# Substitutions in a minibinder against rubrerythrin

Target, rubrerythrin from Acidobacteriaceae: MNEQTIKNLSTAMHGEAFAYAKYLLFAEHARQNGNTKVADLFESTAKTERFEHFSEEAQLAGLVGSDSDNLKDAIEGESYETETMYREFAQQAKQAGDLEAAKRFEEIRLDEAKHRDAFNAVLNELKK

Starting minibinder: SREELRREAGEAAGRVFAREAEELRRYVRELLRAPIGSPEQEEAADRVLEHLDYLRSLARLFGGANPNLYPMLAEVDAEVLSALQEVAARAR

Structure prediction before any mutation:
Amino acid sequence: MNEQTIKNLSTAMHGEAFAYAKYLLFAEHARQNGNTKVADLFESTAKTERFEHFSEEAQLAGLVGSDSDNLKDAIEGESYETETMYREFAQQAKQAGDLEAAKRFEEIRLDEAKHRDAFNAVLNELKK
Amino acid sequence: SREELRREAGEAAGRVFAREAEELRRYVRELLRAPIGSPEQEEAADRVLEHLDYLRSLARLFGGANPNLYPMLAEVDAEVLSALQEVAARAR
């Protein structure tokens, strides 16, 4: 696959994933306001349009493998986030005096570690 | 086949990752050479962080198809942190 196509695929997939999550939040807000037509439109657009586009693009990216492959992918991603990215974010925020942000990054880091451990436990059960 | 497509996508993503990491490392060198507190230093830092975030995006999408991406990302991330800490130390 051409390098520019890889870059464009990355841009497209991140946009679809963001729009998917955004429209679900807009739908939730509209339901709380009692505007069911607006809520239904955002929810159906998120689920049938944005997720379907993401799924088609995911086939081009080779995103989804076997259950074992997907668990390994998730473990690697959560491990990076736990051991490298969020640890550094929390440290940098603390050094800058942004103590609320530092606390939040550390809380997220610990949650990602729990996800990693849960994925690893299930992966070990598949190996049996 | 789906497995062939996945392998080809992972290999192509690996080449894109390597080129972006090379570009990021070029900006790390500019960051370390720039005068402390200069607009040039700030711009180089911005470029480094933009490229690092793009590398994260690549690993999230292609890390399943190319298992080398997350380890390489962690290495590049550590290099960026080291450079930012060195710049901060010089500013004191």

All structures and binding outcomes described here were predicted computationally, and none was measured.

## Binder helix 2 and the adjoining face of helix 1

In the presence of L58F, predicted binding to the target was weaker than that of the starting design. L58, in binder helix 2, had only grazed target I6 and S10, whereas the phenylalanine rested against I6. Binder R60 also gained a salt bridge to target E81. These added contacts did not explain the decline, and the starting design was retained.

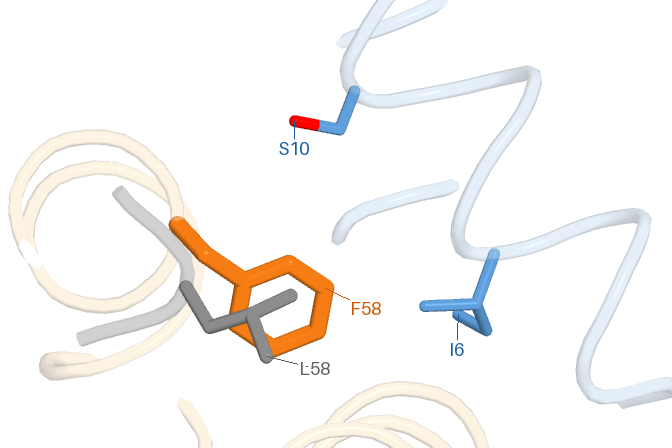
L58F beside target I6 and S10, with the old side chain in gray, the new one in orange and target residues in blue. These views use one predicted model apiece and draw its polar contacts as dashes; the description keeps to bonds found in a majority of the models.

In the model, L61F left the binder better at binding the target. The helix 2 leucine had lain against target S10, M13 and H14; the phenylalanine kept M13 and H14 and reached F54. Elsewhere, binder F62 met target S10, binder A65 met target G62, and binder R6 traded a hydrogen bond to the target L63 backbone for a salt bridge to D69. The larger ring probably suited this patch of methionine and aromatic side chains. The variant became the best design so far.

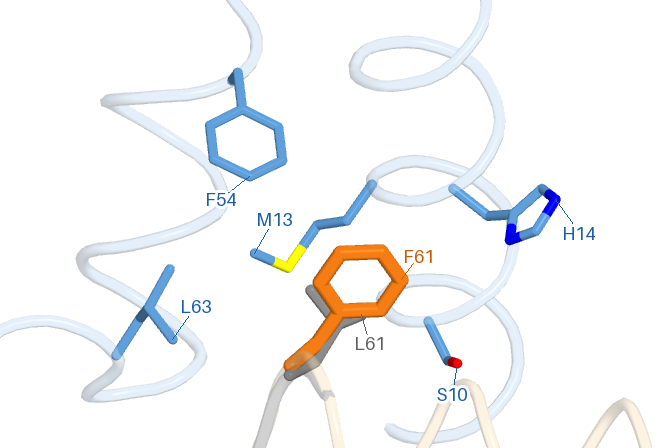
L61F with target S10, M13, H14, F54 and L63.

The modelled interaction of the R56V variant lost strength against the best design so far. R56, in binder helix 2, had formed a hydrogen bond to target Y80 and lain along M85 and F89. Valine made only marginal contact with Y80, suggesting that this position needed the reach of arginine and perhaps its polar tip. R56 was kept.

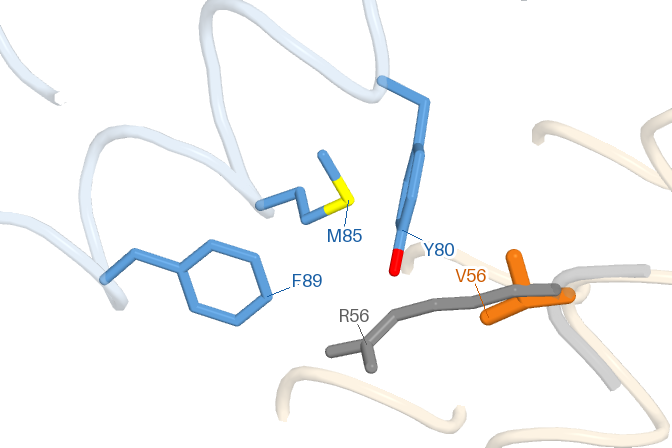
R56V with target Y80, M85 and F89.

According to the prediction, the V16N variant bound less well than the best design so far. V16, in binder helix 1, had nestled among target E3, I6 and K7, of which asparagine retained only I6. Binder A12 lost target I6, binder E20 came near the like charge of target E3, and contact with target S10 passed from binder F62 to F61. A polar amide was probably a poorer match for I6 and the aliphatic stems of its charged neighbours, and V16 stayed.

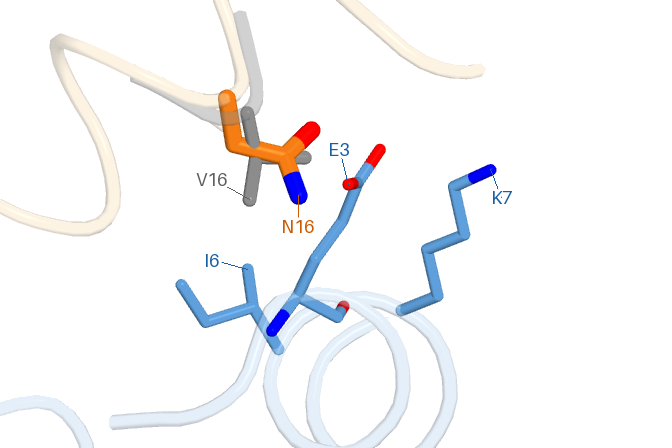
V16N with target E3, I6 and K7.

The variant combining R56E and F61I was predicted to be a far worse binder than the best design so far. Glutamate at binder position 56 lost the hydrogen bond to target Y80 and the contact with F89, merely brushing Y80 and M85. Isoleucine at position 61 met target S10 and M13 but gave up H14 and F54. Packing was also lost between binder F62 and target S10, and between binder D77 and target Y80. Both helix 2 substitutions plausibly contributed, and neither was kept.

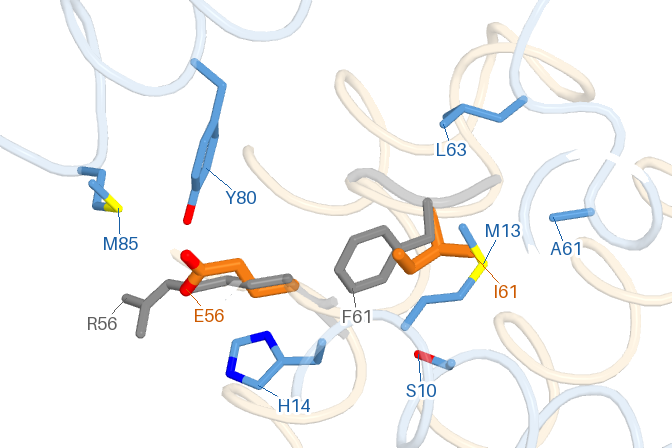
F61I and R56E with target S10, M13, H14, A61, L63, Y80 and M85.

## The rim of the interface

Grafting L81F onto the best design so far improved its predicted grip on the target. L81, in binder helix 3, had leaned on target E88 alone, while the phenylalanine extended to Q91 and Q92 as well. Binder F61 also gained contact with target S10. Glutamate and glutamine carry methylene groups beneath their polar ends, and a broad ring may have covered these more fully. L81F was carried forward with L61F.

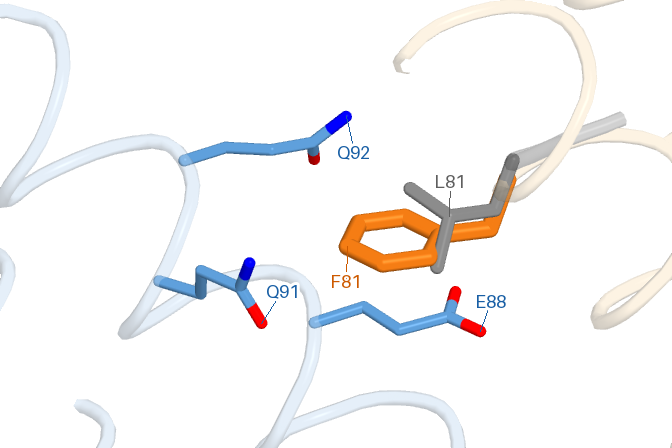
L81F with target E88, Q91 and Q92.

With A12L present, computed binding appeared essentially unaffected. A12, in binder helix 1, already touched target M1 and I6, and leucine added N2 and E3. The extra contact lay at the exposed start of the target chain, where it may have been worth little. Alanine was retained.

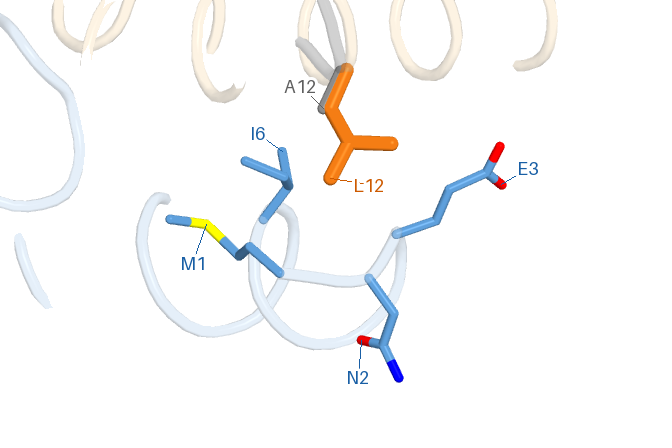
A12L with target M1, N2, E3 and I6.

As modelled, N68G left the binder about as good at binding the target as before. Neither asparagine nor glycine at this helix 3 position had a persistent partner on the target, consistent with the neutral result. Elsewhere, binder R15 gained a salt bridge to target E3, and binder F61 lost contact with target S10. The substitution was not adopted.

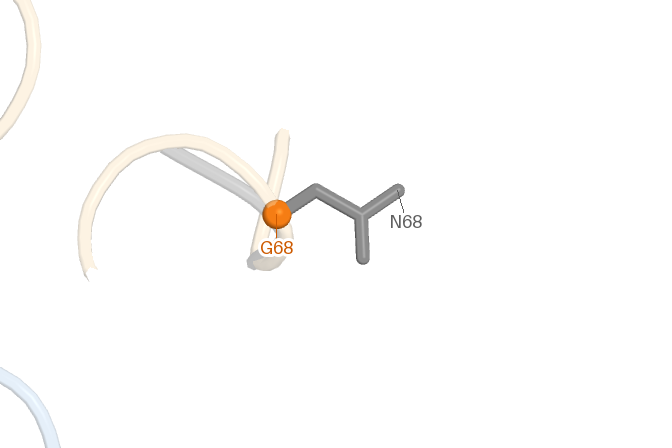
N68G, with no target residue near enough to be drawn.

The interaction made by the R6F variant was predicted to be weaker than that of the best design so far. R6, in binder helix 1, had rested on the target loop at G62, donated a hydrogen bond to its backbone and formed a salt bridge with target D69. Phenylalanine still lay against G62 but could supply neither polar interaction, which likely accounted for the loss. R6 remained.

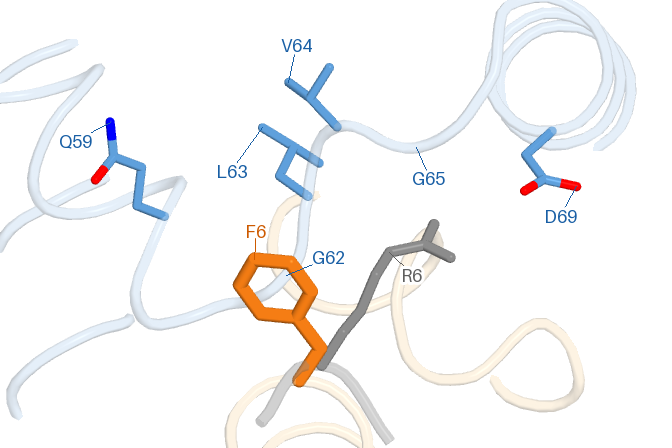
R6F with target Q59, G62, L63, V64, G65 and D69.

In the prediction, the G63R variant bound the target less well than the best design so far. G63, in binder helix 2, had scarcely reached target D73. Arginine lay against target K72 and D73, formed a hydrogen bond to the D69 backbone and made a salt bridge with E76. However, binder R6 lost its salt bridge to target D69, binder G64 its backbone hydrogen bond to target D73, and binder F61 its contact with target S10. The new interactions apparently displaced more useful ones, and glycine was kept.

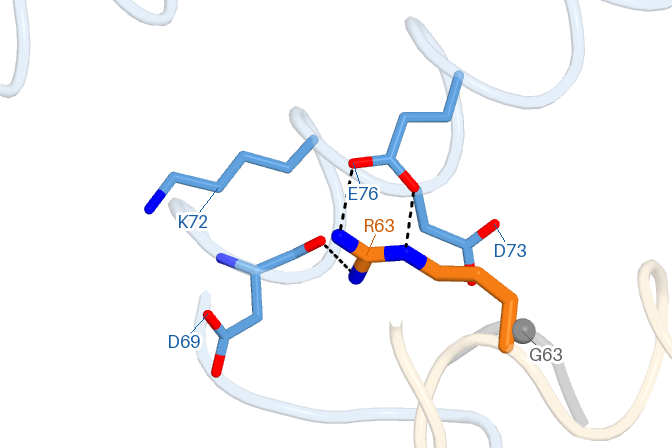
G63R with target D69, K72, D73 and E76.

The P71R variant was computed to be about as good a binder as the best design so far. P71, in binder helix 3, had made glancing contact with target E76. Despite its complementary charge, arginine found no lasting partner there or elsewhere on the target. Little seemed to be lost or gained, and proline stayed.

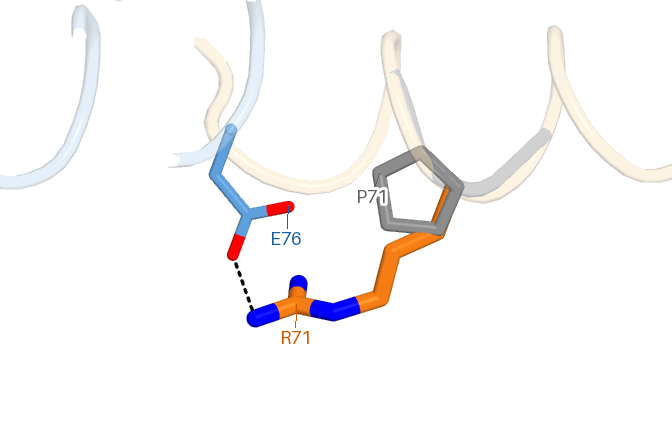
P71R with target E76.

## Surfaces facing the target's first helix and its Y80–Q92 stretch

Introducing Y54E and A78S together improved the predicted grip of the best design so far. Y54, in binder helix 2, had rested against target K7, whereas the glutamate made no stable contact; binder E20 now settled against K7. In binder helix 3, A78 had skimmed target E88, and serine lightly touched both T84 and E88. Removing the tyrosine may have let target K7 fit more closely against binder E20, but the contacts offered no clear explanation, and neither substitution was tested alone. Both were carried forward.

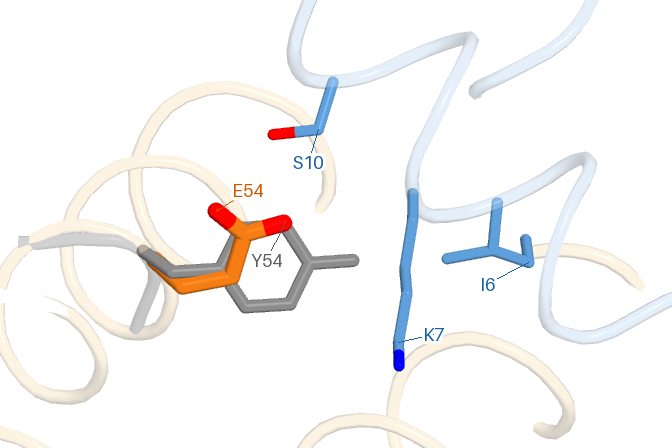
Y54E with target I6, K7 and S10.

In the presence of A12L and R19E, both in binder helix 1, predicted binding was about the same as that of the best design so far. Leucine again added target N2 and E3 to the M1 and I6 contacts of alanine. R19 had lain against target E3 and formed a salt bridge with it, while glutamate placed a like charge nearby. This variant alone could not distinguish offsetting effects from two negligible ones. Neither substitution was kept.

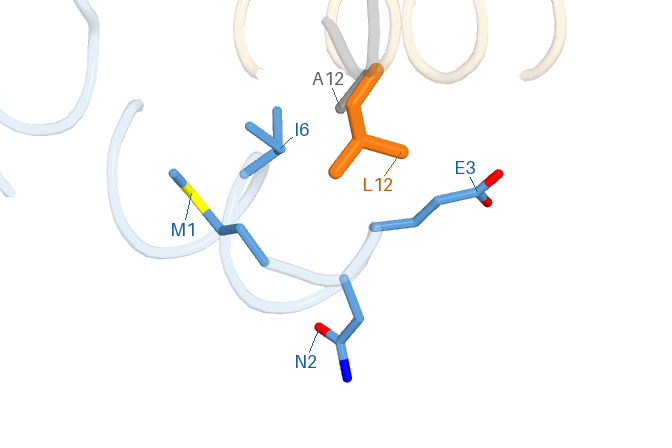
A12L, from the paired variant, with target M1, N2, E3 and I6.

In the model, A12L alone left the best design so far, now carrying E54 and S78, no better or worse at binding. Leucine kept target M1 and I6 and added N2. As in the earlier background, extra bulk beside the target's N terminus brought no evident benefit, and A12 remained.

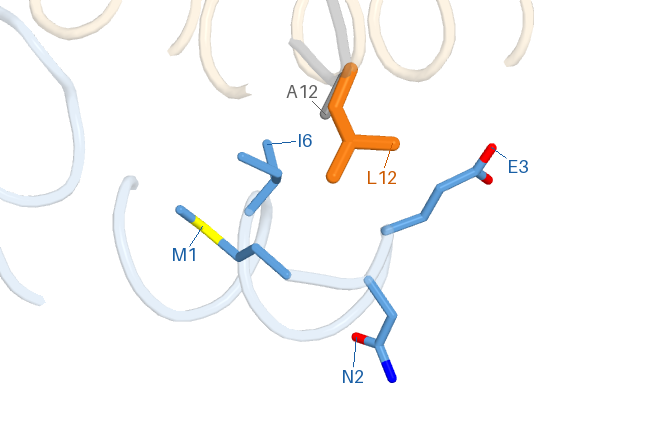
A12L alone with target M1, N2, E3 and I6.

The modelled interaction of the variant carrying E54L and L73A lost a great deal of strength against the best design so far. Leucine at binder position 54 restored contact with target K7. In binder helix 3, L73 had sat against target Y80, which alanine hardly reached, although binder A74 now met that ring. Binder E20 also approached the like charge of target E3, and binder F62 lost target S10. Poorer cover of Y80, crowding near K7 or both could have been responsible, and the pair was discarded.

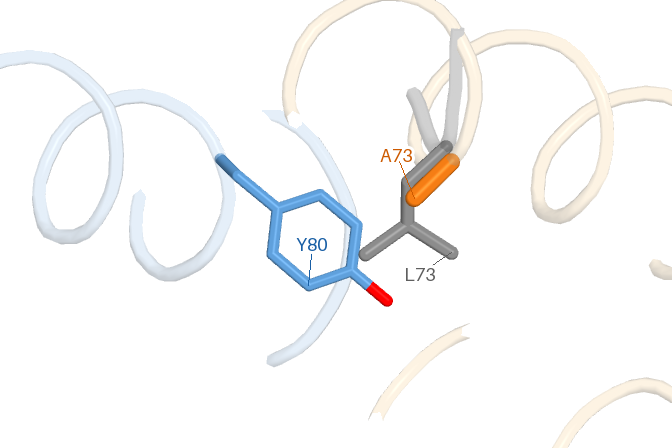
L73A with target Y80.

According to the prediction, the F81T variant bound the target less well than the best design so far. The binder's helix 3 phenylalanine had spanned target E88, Q91 and Q92. Threonine touched only E88, and its new hydrogen bond to that residue apparently did not compensate. Together with the earlier leucine, this suggested that breadth of contact mattered most here. F81 was retained.

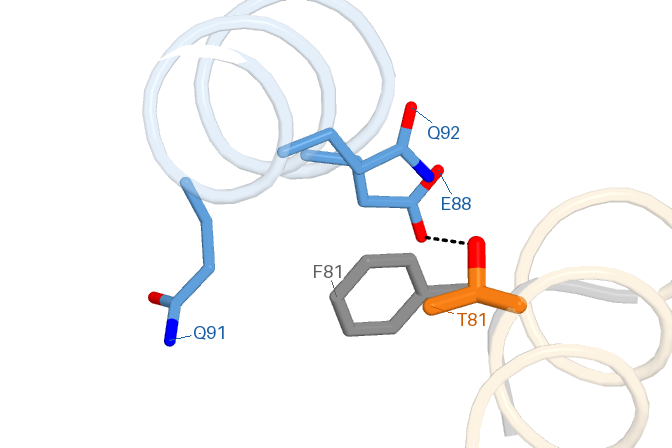
F81T with target E88, Q91 and Q92.

The R19E variant was predicted to be about as good a binder as the best design so far. In binder helix 1, a salt bridge to target E3 gave way to a close pair of like charges, and binder E20 no longer rested against target K7. These changes looked unfavorable and did not explain the neutral outcome, although water may have screened the charges at this edge. R19 was kept.

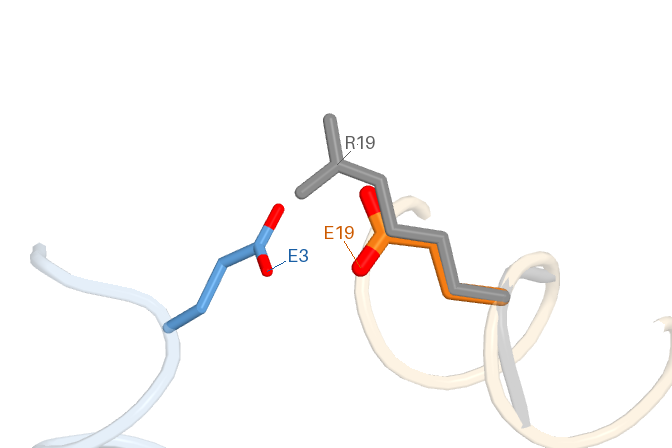
R19E with target E3.

## The interface as a whole

The best design overall carried Y54E, L61F, A78S and L81F. It was predicted to bind far better than the starting design, and its interface was modelled with confidence.

Final sequence: SREELRREAGEAAGRVFAREAEELRRYVRELLRAPIGSPEQEEAADRVLEHLDELRSLARFFGGANPNLYPMLAEVDSEVFSALQEVAARAR

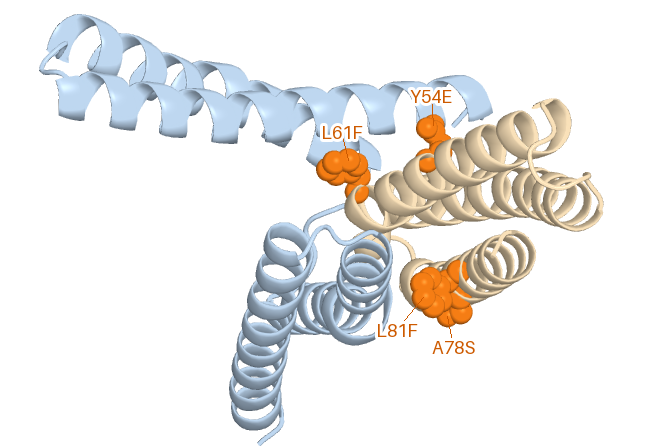
The final complex, with the target in pale blue, the binder in pale orange and side chains that differ from the start as orange spheres.

The predictions favored aromatic side chains at binder position 61, against target M13, H14 and F54, and at position 81, across target E88, Q91 and Q92. They preferred valine to a polar amide at binder position 16, beside target I6. Long hydrogen-bond donors were favored at binder R6, facing target G62 and D69, and at binder R56, facing target Y80, M85 and F89. Binder E54 and S78 were supported only as a pair, and the case for a bulky nonpolar residue at position 73, against target Y80, likewise rested on a double substitution. Binder F62 near target I6, and binder Y70 and D77 around target Y80, also lined the interface but were never varied.

The predictions argued against shortening binder residues 56 or 81, removing the polar tip of R6, or introducing bulk as in L58F and G63R, even when it added contacts. The substitutions tried at binder positions 12, 19, 68 and 71 made little difference. Overall, predicted binding was best when rings covered the surfaces opposite binder positions 61 and 81 while the polar interactions of binder R6, R56 and the G64 backbone stayed in place.